Student: What surface of the target does this antibody Fv cover?

Tutor: The target is a KHA domain-containing protein from asterids. The Fv covers a glutamate-rich face of a helix, the strand and loop leading into it, and part of a loop beyond it. These structures and outcomes are all computed, with each verdict resting on a predicted interface rather than a laboratory measurement.

Student: Here are the sequences.

Target: MMAEKAYKRKCTVYPFHPWDRKDNTKHGVVLWVPHSIEALVESAVEHLKVSMDSFLFLTEDAAKILDVNMICDNQKLYLITESQ

Starting design: VH: EVQLQESGPSLVKPSQTLSLTCSVTGDSVTSGFWSWIRKFPGNKLEYMGYIFLDGSTGYHPSLKSRISITRDTSKNQHYLQLSSVTTEDTATYYCANNIGSYWGEGTLVTVSA VL: DIVLTQSPATLSVTPGDSVSLSCRASQSVGDFLHWYQQKSHESPRLLIKYATTLESGIPSRFSGSGSGTDFTLSINSVETEDFGMYFCQQKLSEPATFGGGTKLEIK

Backbone model:
Amino acid sequence: MMAEKAYKRKCTVYPFHPWDRKDNTKHGVVLWVPHSIEALVESAVEHLKVSMDSFLFLTEDAAKILDVNMICDNQKLYLITESQ
Amino acid sequence: EVQLQESGPSLVKPSQTLSLTCSVTGDSVTSGFWSWIRKFPGNKLEYMGYIFLDGSTGYHPSLKSRISITRDTSKNQHYLQLSSVTTEDTATYYCANNIGSYWGEGTLVTVSA
Amino acid sequence: DIVLTQSPATLSVTPGDSVSLSCRASQSVGDFLHWYQQKSHESPRLLIKYATTLESGIPSRFSGSGSGTDFTLSINSVETEDFGMYFCQQKLSEPATFGGGTKLEIK
Repeated sequence: MMAEKAYKRKCTVYPFHPWDRKDNTKHGVVLWVPHSIEALVESAVEHLKVSMDSFLFLTEDAAKILDVNMICDNQKLYLITESQ
Repeated sequence: EVQLQESGPSLVKPSQTLSLTCSVTGDSVTSGFWSWIRKFPGNKLEYMGYIFLDGSTGYHPSLKSRISITRDTSKNQHYLQLSSVTTEDTATYYCANNIGSYWGEGTLVTVSA
Repeated sequence: DIVLTQSPATLSVTPGDSVSLSCRASQSVGDFLHWYQQKSHESPRLLIKYATTLESGIPSRFSGSGSGTDFTLSINSVETEDFGMYFCQQKLSEPATFGGGTKLEIK
């Protein structure tokens, strides 16, 4: 669909769990939403300067994001690792 | 000191399945996703696909019906299978981490009768 | 598929010259644009990631600029080890695609 490809989405990715409210000084990064979760993980890891361990994107309610098509424009996402 | 090395046959007959192995060595953690790229005669590069940490894959649409990327985490290896090859699949095949910070040495695979 | 058009196809220069290599995307790729160098009989080497970020270990004479559809790789004062092929790659849209390459050769 040509109209859908003409509109790009951005998200803000934070490098902590959405329910971790103790560190409001950590900055998120605004990223373009690519066509795959893999590409979004790569971009987030690079721009946040975090480890290349296993990464999961969570919503504010800590629900997993499994498909980039579920990401709304300007959505906040929270990138966590399985080991720290 | 992460190292990637491709292995497999250098000559494959048309209609056969091309099977390659990428072996990862070193003490550093590799990324949770790995890619296969090939370089055709004439310096044309094609991103074939990837496998992500959770085992999910993404494939080039033109290859989707005949490509499979899998892994064995206990052997620290990743695999490429490309079925029904033709002479147009003759290329140098590379494995890499997804962003391309580490690449294997590449292996030339020739498809001919 | 997003087509990446690299120009010029061949660039002949003398060591010490400063050069710019162009990569133009058929539609916007945001900052999901990476630059690779490949010398004869070697594997590709990542130079620039996300349009502007220099990869660790790459000399500072390399730099990337641009966003969206027009991207540039710049080499300030070319050294003899810089001759070879240069490729851009986009990874915003599936499938990820490469440009056709620019050959940097000695004049």

How do they meet?

Tutor: H: marks heavy-chain residues and L: light-chain residues, numbered sequentially along each chain, while target residues have no prefix. The heavy chain lies over Glu38, Val41, Glu42, Met52 and Ser54. The light chain runs from Trp32, Pro34 and His35 along the helix to Glu46 and His47. Each design is compared with the parent sequence, meaning the best so far.

Student: What does L:p.Ser93Tyr do in CDR-L3?

Tutor: Predicted binding is reduced. L:Ser93 hydrogen-bonds to His35, and tyrosine moves the hydroxyl to the far end of a bulky ring, probably beyond the reach of that bond. The new complex is too uncertain to show where the ring goes, and serine stays.

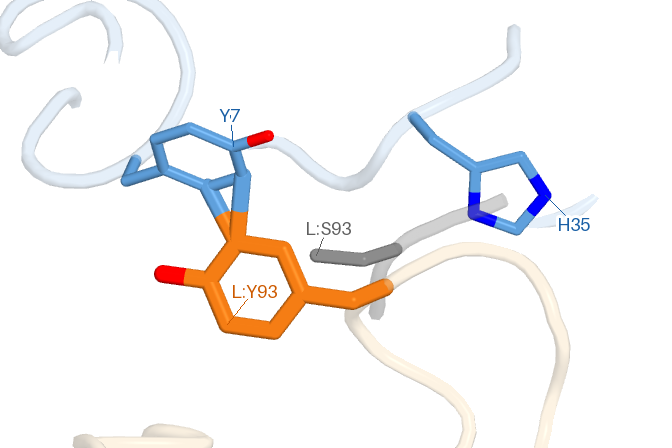
L:p.Ser93Tyr beside target Tyr7 and His35, with the old side chain gray, the new one orange and target residues blue. Each close-up shows one of several predicted models, with close polar atoms joined by dashes; the discussion ignores those that don't recur across predictions.

Student: And L:p.Tyr50Arg in CDR-L2?

Tutor: Predicted affinity falls sharply. L:Tyr50 rests against Ser43, Glu46 and His47 and hydrogen-bonds to the Ser43 backbone. Arginine might seem suited to an acidic helix, but no reliable placement emerges. I infer that a flexible, charged chain cannot replace the flat ring and its well-placed hydroxyl.

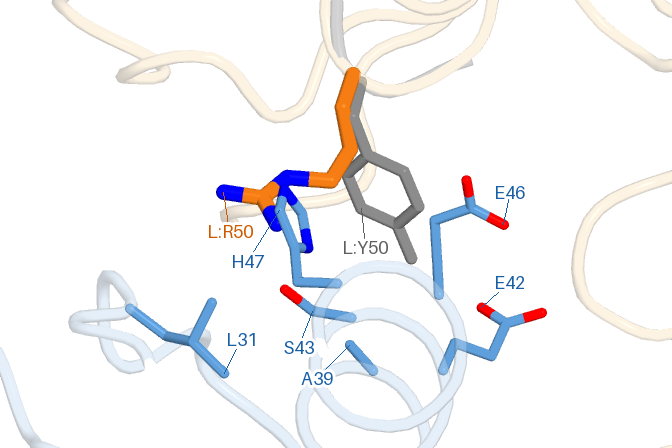
L:p.Tyr50Arg overlaid on the parent pose, near target Ser43, Glu46 and His47.

Student: How does L:p.Ser93Pro fare?

Tutor: The predicted effect is strongly negative, and the binding geometry becomes uncertain. Proline has no hydroxyl to offer His35, and it constrains the backbone next to L:Leu92, which makes its own backbone bond to His35. Both replacements suggest that a small polar residue suits this spot.

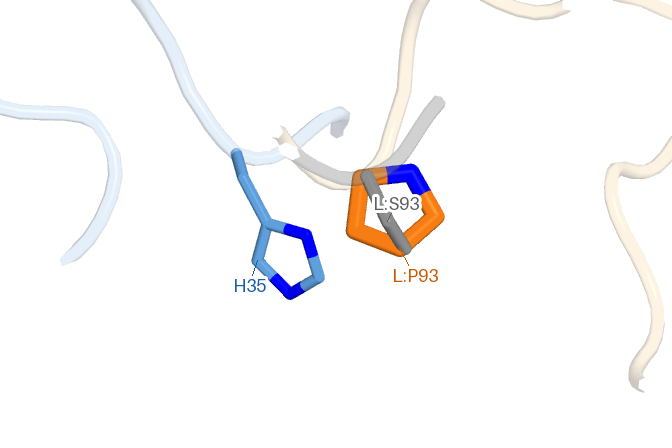
L:p.Ser93Pro overlaid on the parent pose, with target His35.

Student: What about L:p.Phe32His in CDR-L1?

Tutor: Predicted binding is greatly reduced. L:Phe32 sits against Trp32, Pro34, Ala39 and Ser43, a largely nonpolar patch. Histidine's polar ring may be costly to bury there without suitable partners, although the prediction gives no dependable arrangement in which to check that.

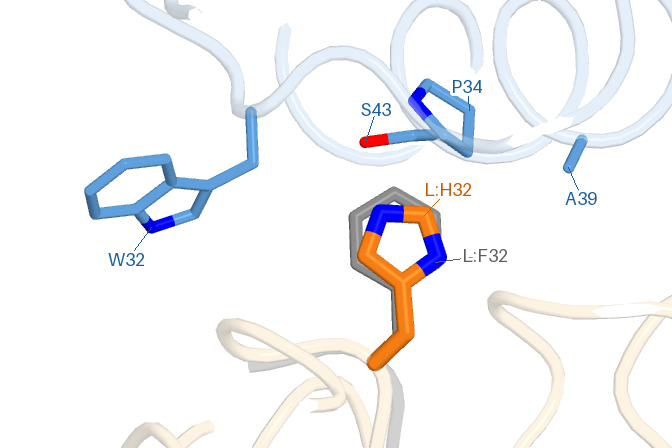
L:p.Phe32His among target Trp32, Pro34, Ala39 and Ser43.

Student: On the heavy chain, what comes of H:p.Leu53Thr?

Tutor: Predicted affinity falls. From CDR-H2, H:Leu53 touches Ser54 in the loop beyond the helix. Threonine is shorter and more polar, so it may cover that loop less well, but its contacts cannot be assigned with confidence.

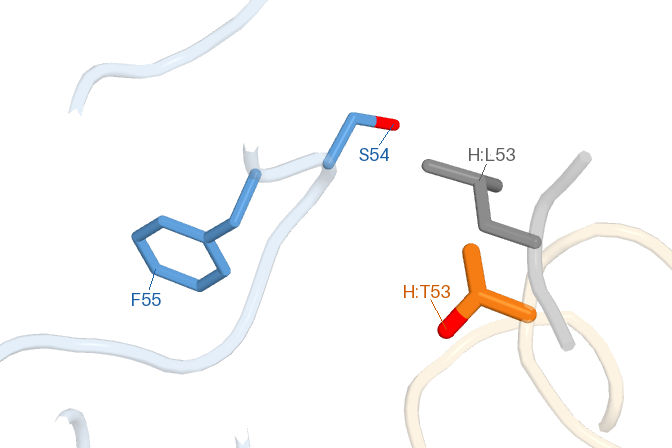
H:p.Leu53Thr next to target Ser54 and Phe55.

Student: And H:p.Tyr50Asn, in the same CDR?

Tutor: Here the predicted effect is negative by a wide margin. H:Tyr50 leans on Glu38, and with asparagine the Fv has no well-defined position on the target. A short amide probably cannot fill the space the ring occupies.

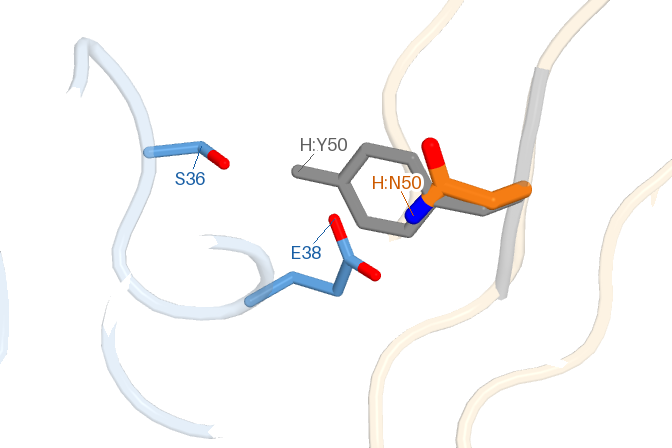
H:p.Tyr50Asn overlaid on the parent pose, near target Ser36 and Glu38.

Student: L:p.Lys49Gln is a framework change. What happens?

Tutor: Predicted affinity falls steeply. Although it belongs to the framework, L:Lys49 lies against Glu46 and forms a salt bridge with it. Glutamine is polar but neutral, so the missing charge is the likely cause, though the resulting complex is too doubtful to inspect.

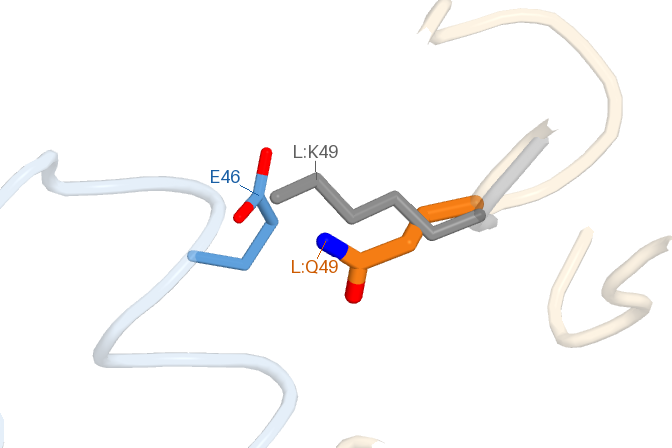
L:p.Lys49Gln overlaid on the parent pose, with target Glu46.

Student: What does L:p.Ser28Asn do in CDR-L1?

Tutor: Predicted binding is essentially unchanged. L:Ser28 only grazes Lys8, and asparagine only grazes Trp32. One marginal contact replaces another, and the starting design remains the parent sequence.

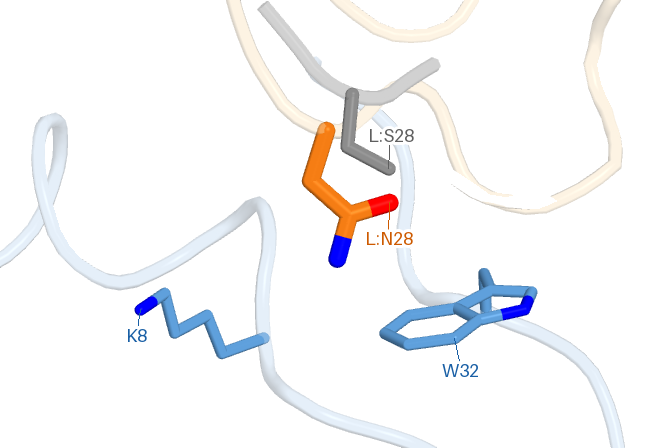
L:p.Ser28Asn near target Lys8 and Trp32.

Student: And L:p.Ser28His?

Tutor: Predicted binding is improved. Histidine settles against both Lys8 and Trp32, turning a glancing touch into real packing. Its ring apparently has the reach and breadth that serine and asparagine lack. This design becomes the parent sequence.

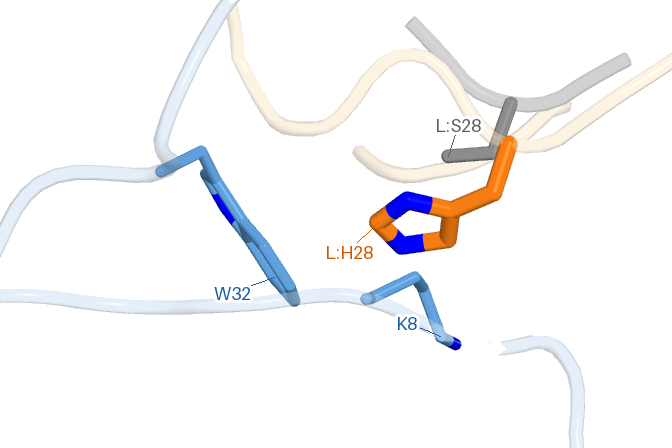
L:p.Ser28His near target Lys8 and Trp32.

Student: With L:His28 in place, what is the effect of H:p.Phe52Leu?

Tutor: The predicted effect is negative. In this parent sequence, H:Phe52 of CDR-H2 contacts Glu38, Val41 and Phe55, while leucine keeps only Glu38. It is still hydrophobic, but seems too small to reach the two nonpolar partners, so phenylalanine stays.

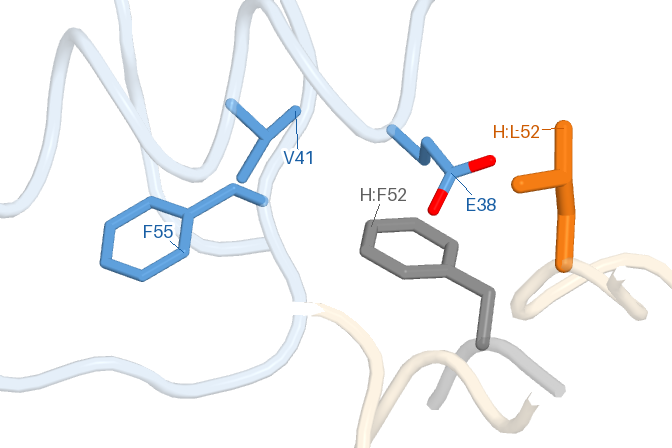
H:p.Phe52Leu with target Glu38, Val41 and Phe55.

Student: How about L:p.Lys91Phe in CDR-L3?

Tutor: Predicted binding is heavily reduced, with no trustworthy docking. L:Lys91 forms a salt bridge with Glu42 near the middle of the site. Phenylalanine cannot make that pair and would presumably leave the carboxylate beside a greasy ring.

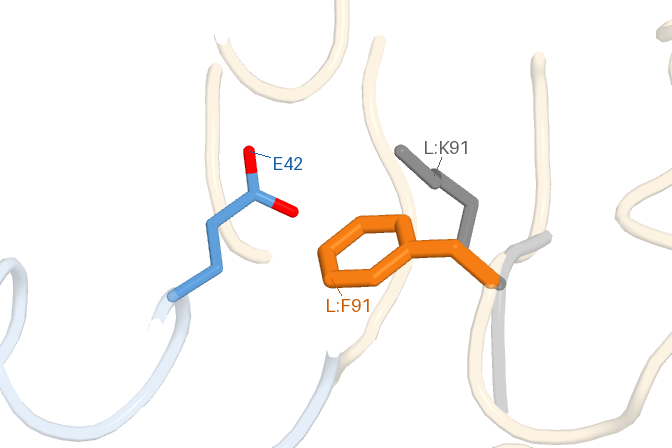
L:p.Lys91Phe overlaid on the parent pose, with target Glu42.

Student: What follows from L:p.Gly30Ser in CDR-L1?

Tutor: Predicted affinity falls a long way, and the binding mode is unresolved. L:Gly30 only brushes Trp32, so its contacts do not explain the drop. Perhaps there is no room for a side chain, or the loop needs a backbone shape that favors glycine.

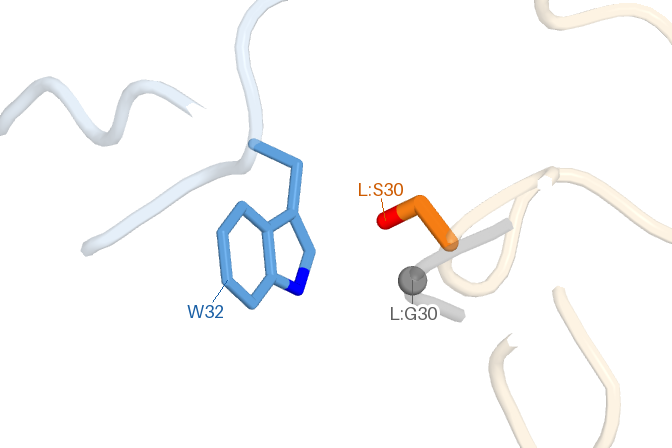
L:p.Gly30Ser beside target Trp32.

Student: And its neighbor, with L:p.Asp31Arg?

Tutor: That has a large negative predicted effect. L:Asp31 hydrogen-bonds to His47, and arginine swaps a short acceptor for a long, positive donor. Charge or bulk could be responsible, and the prediction is too unsettled to separate them.

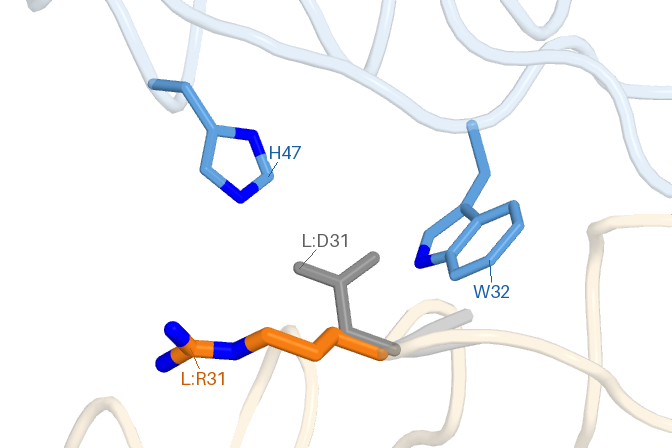
L:p.Asp31Arg overlaid on the parent pose, near target Trp32 and His47.

Student: What does H:p.Phe52Tyr give?

Tutor: Predicted binding is much reduced. Only a hydroxyl is added to the ring that meets Glu38, Val41 and Phe55, yet the complex loses its clear arrangement. The polar tip may be crowded or lack a partner there. Together with the leucine result, this suggests a snug, nonpolar fit.

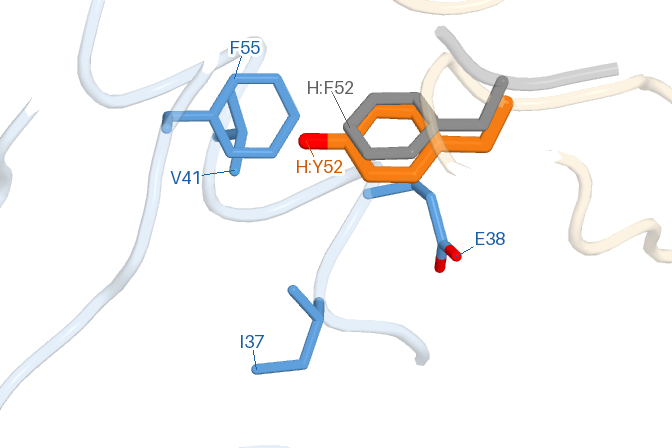
H:p.Phe52Tyr overlaid on the parent pose, near target Glu38, Val41 and Phe55.

Student: Back in the light chain, what about L:p.Phe32Val?

Tutor: Predicted affinity is about the same. The phenylalanine now touches Trp32, Pro34 and Ser43, whereas valine makes no consistent target contact. Elsewhere, L:Leu92 gains packing on Trp32, which may compensate, and H:Phe52 loses Phe55. So a ring is not indispensable here, and histidine's poor result probably reflects more than lost packing. The change is not kept.

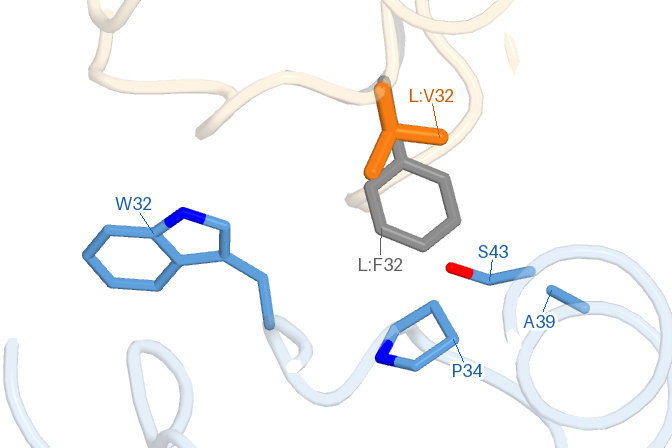
L:p.Phe32Val among target Trp32, Pro34, Ala39 and Ser43.

Student: And L:p.Phe32Tyr?

Tutor: Predicted affinity rises. Tyrosine keeps the packing on Trp32, Pro34 and Ser43 and adds hydrogen bonds to Ser43 and the Trp32 backbone. Polarity seems to pay here when it reaches partners, which the shorter histidine may be unable to do. L:Tyr32 joins L:His28 in the parent sequence.

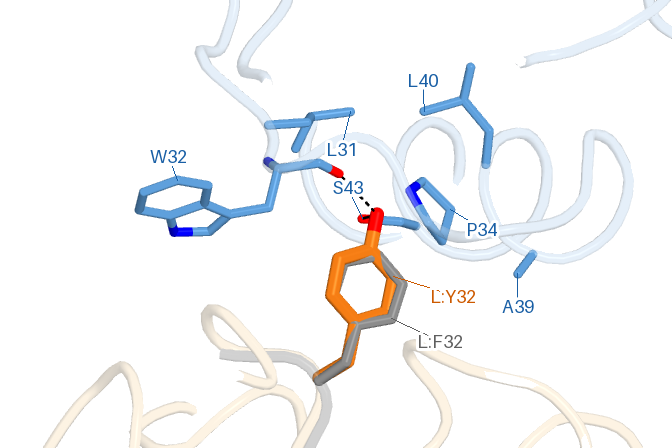
L:p.Phe32Tyr among target Trp32, Pro34, Ala39 and Ser43.

Student: What happens with L:p.Leu92Phe in CDR-L3?

Tutor: The predicted effect is positive. Leucine packs against Pro34, while phenylalanine spreads across Val33, Pro34 and His35 and keeps the backbone-to-backbone bond with His35. Other contacts shift too: L:Asp31 trades its His47 bond for packing on Trp32, H:Ser56 loses a hydrogen bond to Glu38, and L:Glu94 comes close to the similarly charged Glu38. The broader coverage of the loop seems to outweigh those costs, and the change is kept.

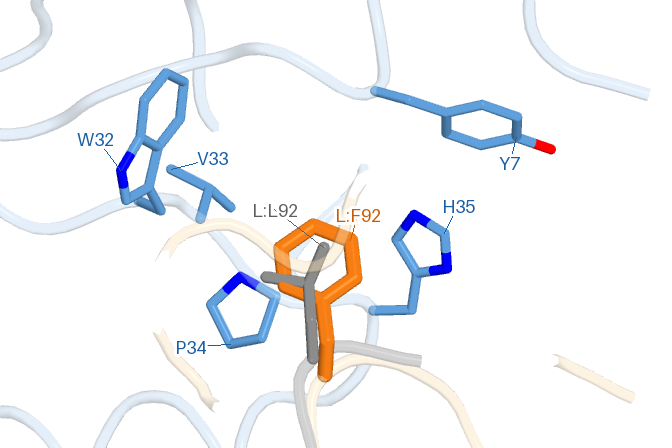
L:p.Leu92Phe with target Trp32, Val33, Pro34 and His35.

Student: Which design is best overall?

Tutor: The one combining L:p.Ser28His, L:p.Phe32Tyr and L:p.Leu92Phe. Its predicted binding is greatly improved over the start, and its interface is modelled with confidence.

Its sequence is: VH: EVQLQESGPSLVKPSQTLSLTCSVTGDSVTSGFWSWIRKFPGNKLEYMGYIFLDGSTGYHPSLKSRISITRDTSKNQHYLQLSSVTTEDTATYYCANNIGSYWGEGTLVTVSA VL: DIVLTQSPATLSVTPGDSVSLSCRASQHVGDYLHWYQQKSHESPRLLIKYATTLESGIPSRFSGSGSGTDFTLSINSVETEDFGMYFCQQKFSEPATFGGGTKLEIK

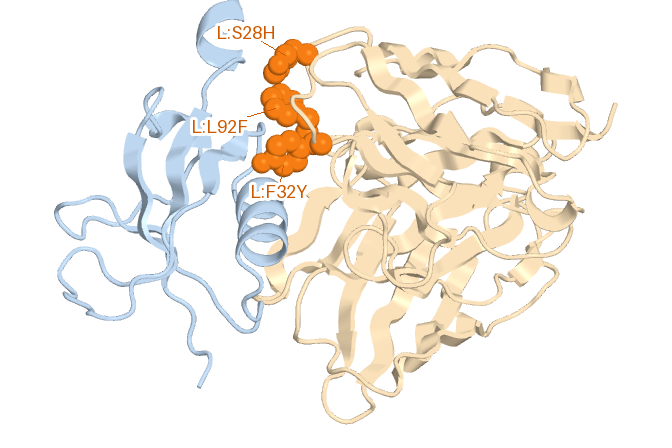
The whole final complex, with the target pale blue, the binder pale orange and the side chains that differ from the start as orange spheres.

Student: So what does this target want from a binder?

Tutor: The predictions favor rings around the stretch from Trp32 to His35: L:His28 against Lys8 and Trp32, L:Tyr32 with its hydroxyl paired, and L:Phe92 across the loop. Next to them, they favor glycine at L:30, aspartate over arginine at L:31, and a small hydrogen-bonding serine at L:93.

Along the helix, they favor positive charges at L:Lys91 for Glu42 and L:Lys49 for Glu46, with L:Tyr50 lying over Ser43, Glu46 and His47. On the heavy-chain side, H:Phe52 and H:Leu53 supply nonpolar cover from Val41 to Phe55, and tyrosine is preferred to asparagine at H:50. H:Phe33 and H:Ile99 also contact Glu42, though neither is varied here.

They argue against removing either salt bridge, shrinking the CDR-H2 side chains, or placing polar groups where they seem to lack partners, as with tyrosine at H:52 or histidine at L:32. Nor does an acidic helix welcome arginine at either position tried: positive charge appears to help where it is placed to pair with a particular glutamate.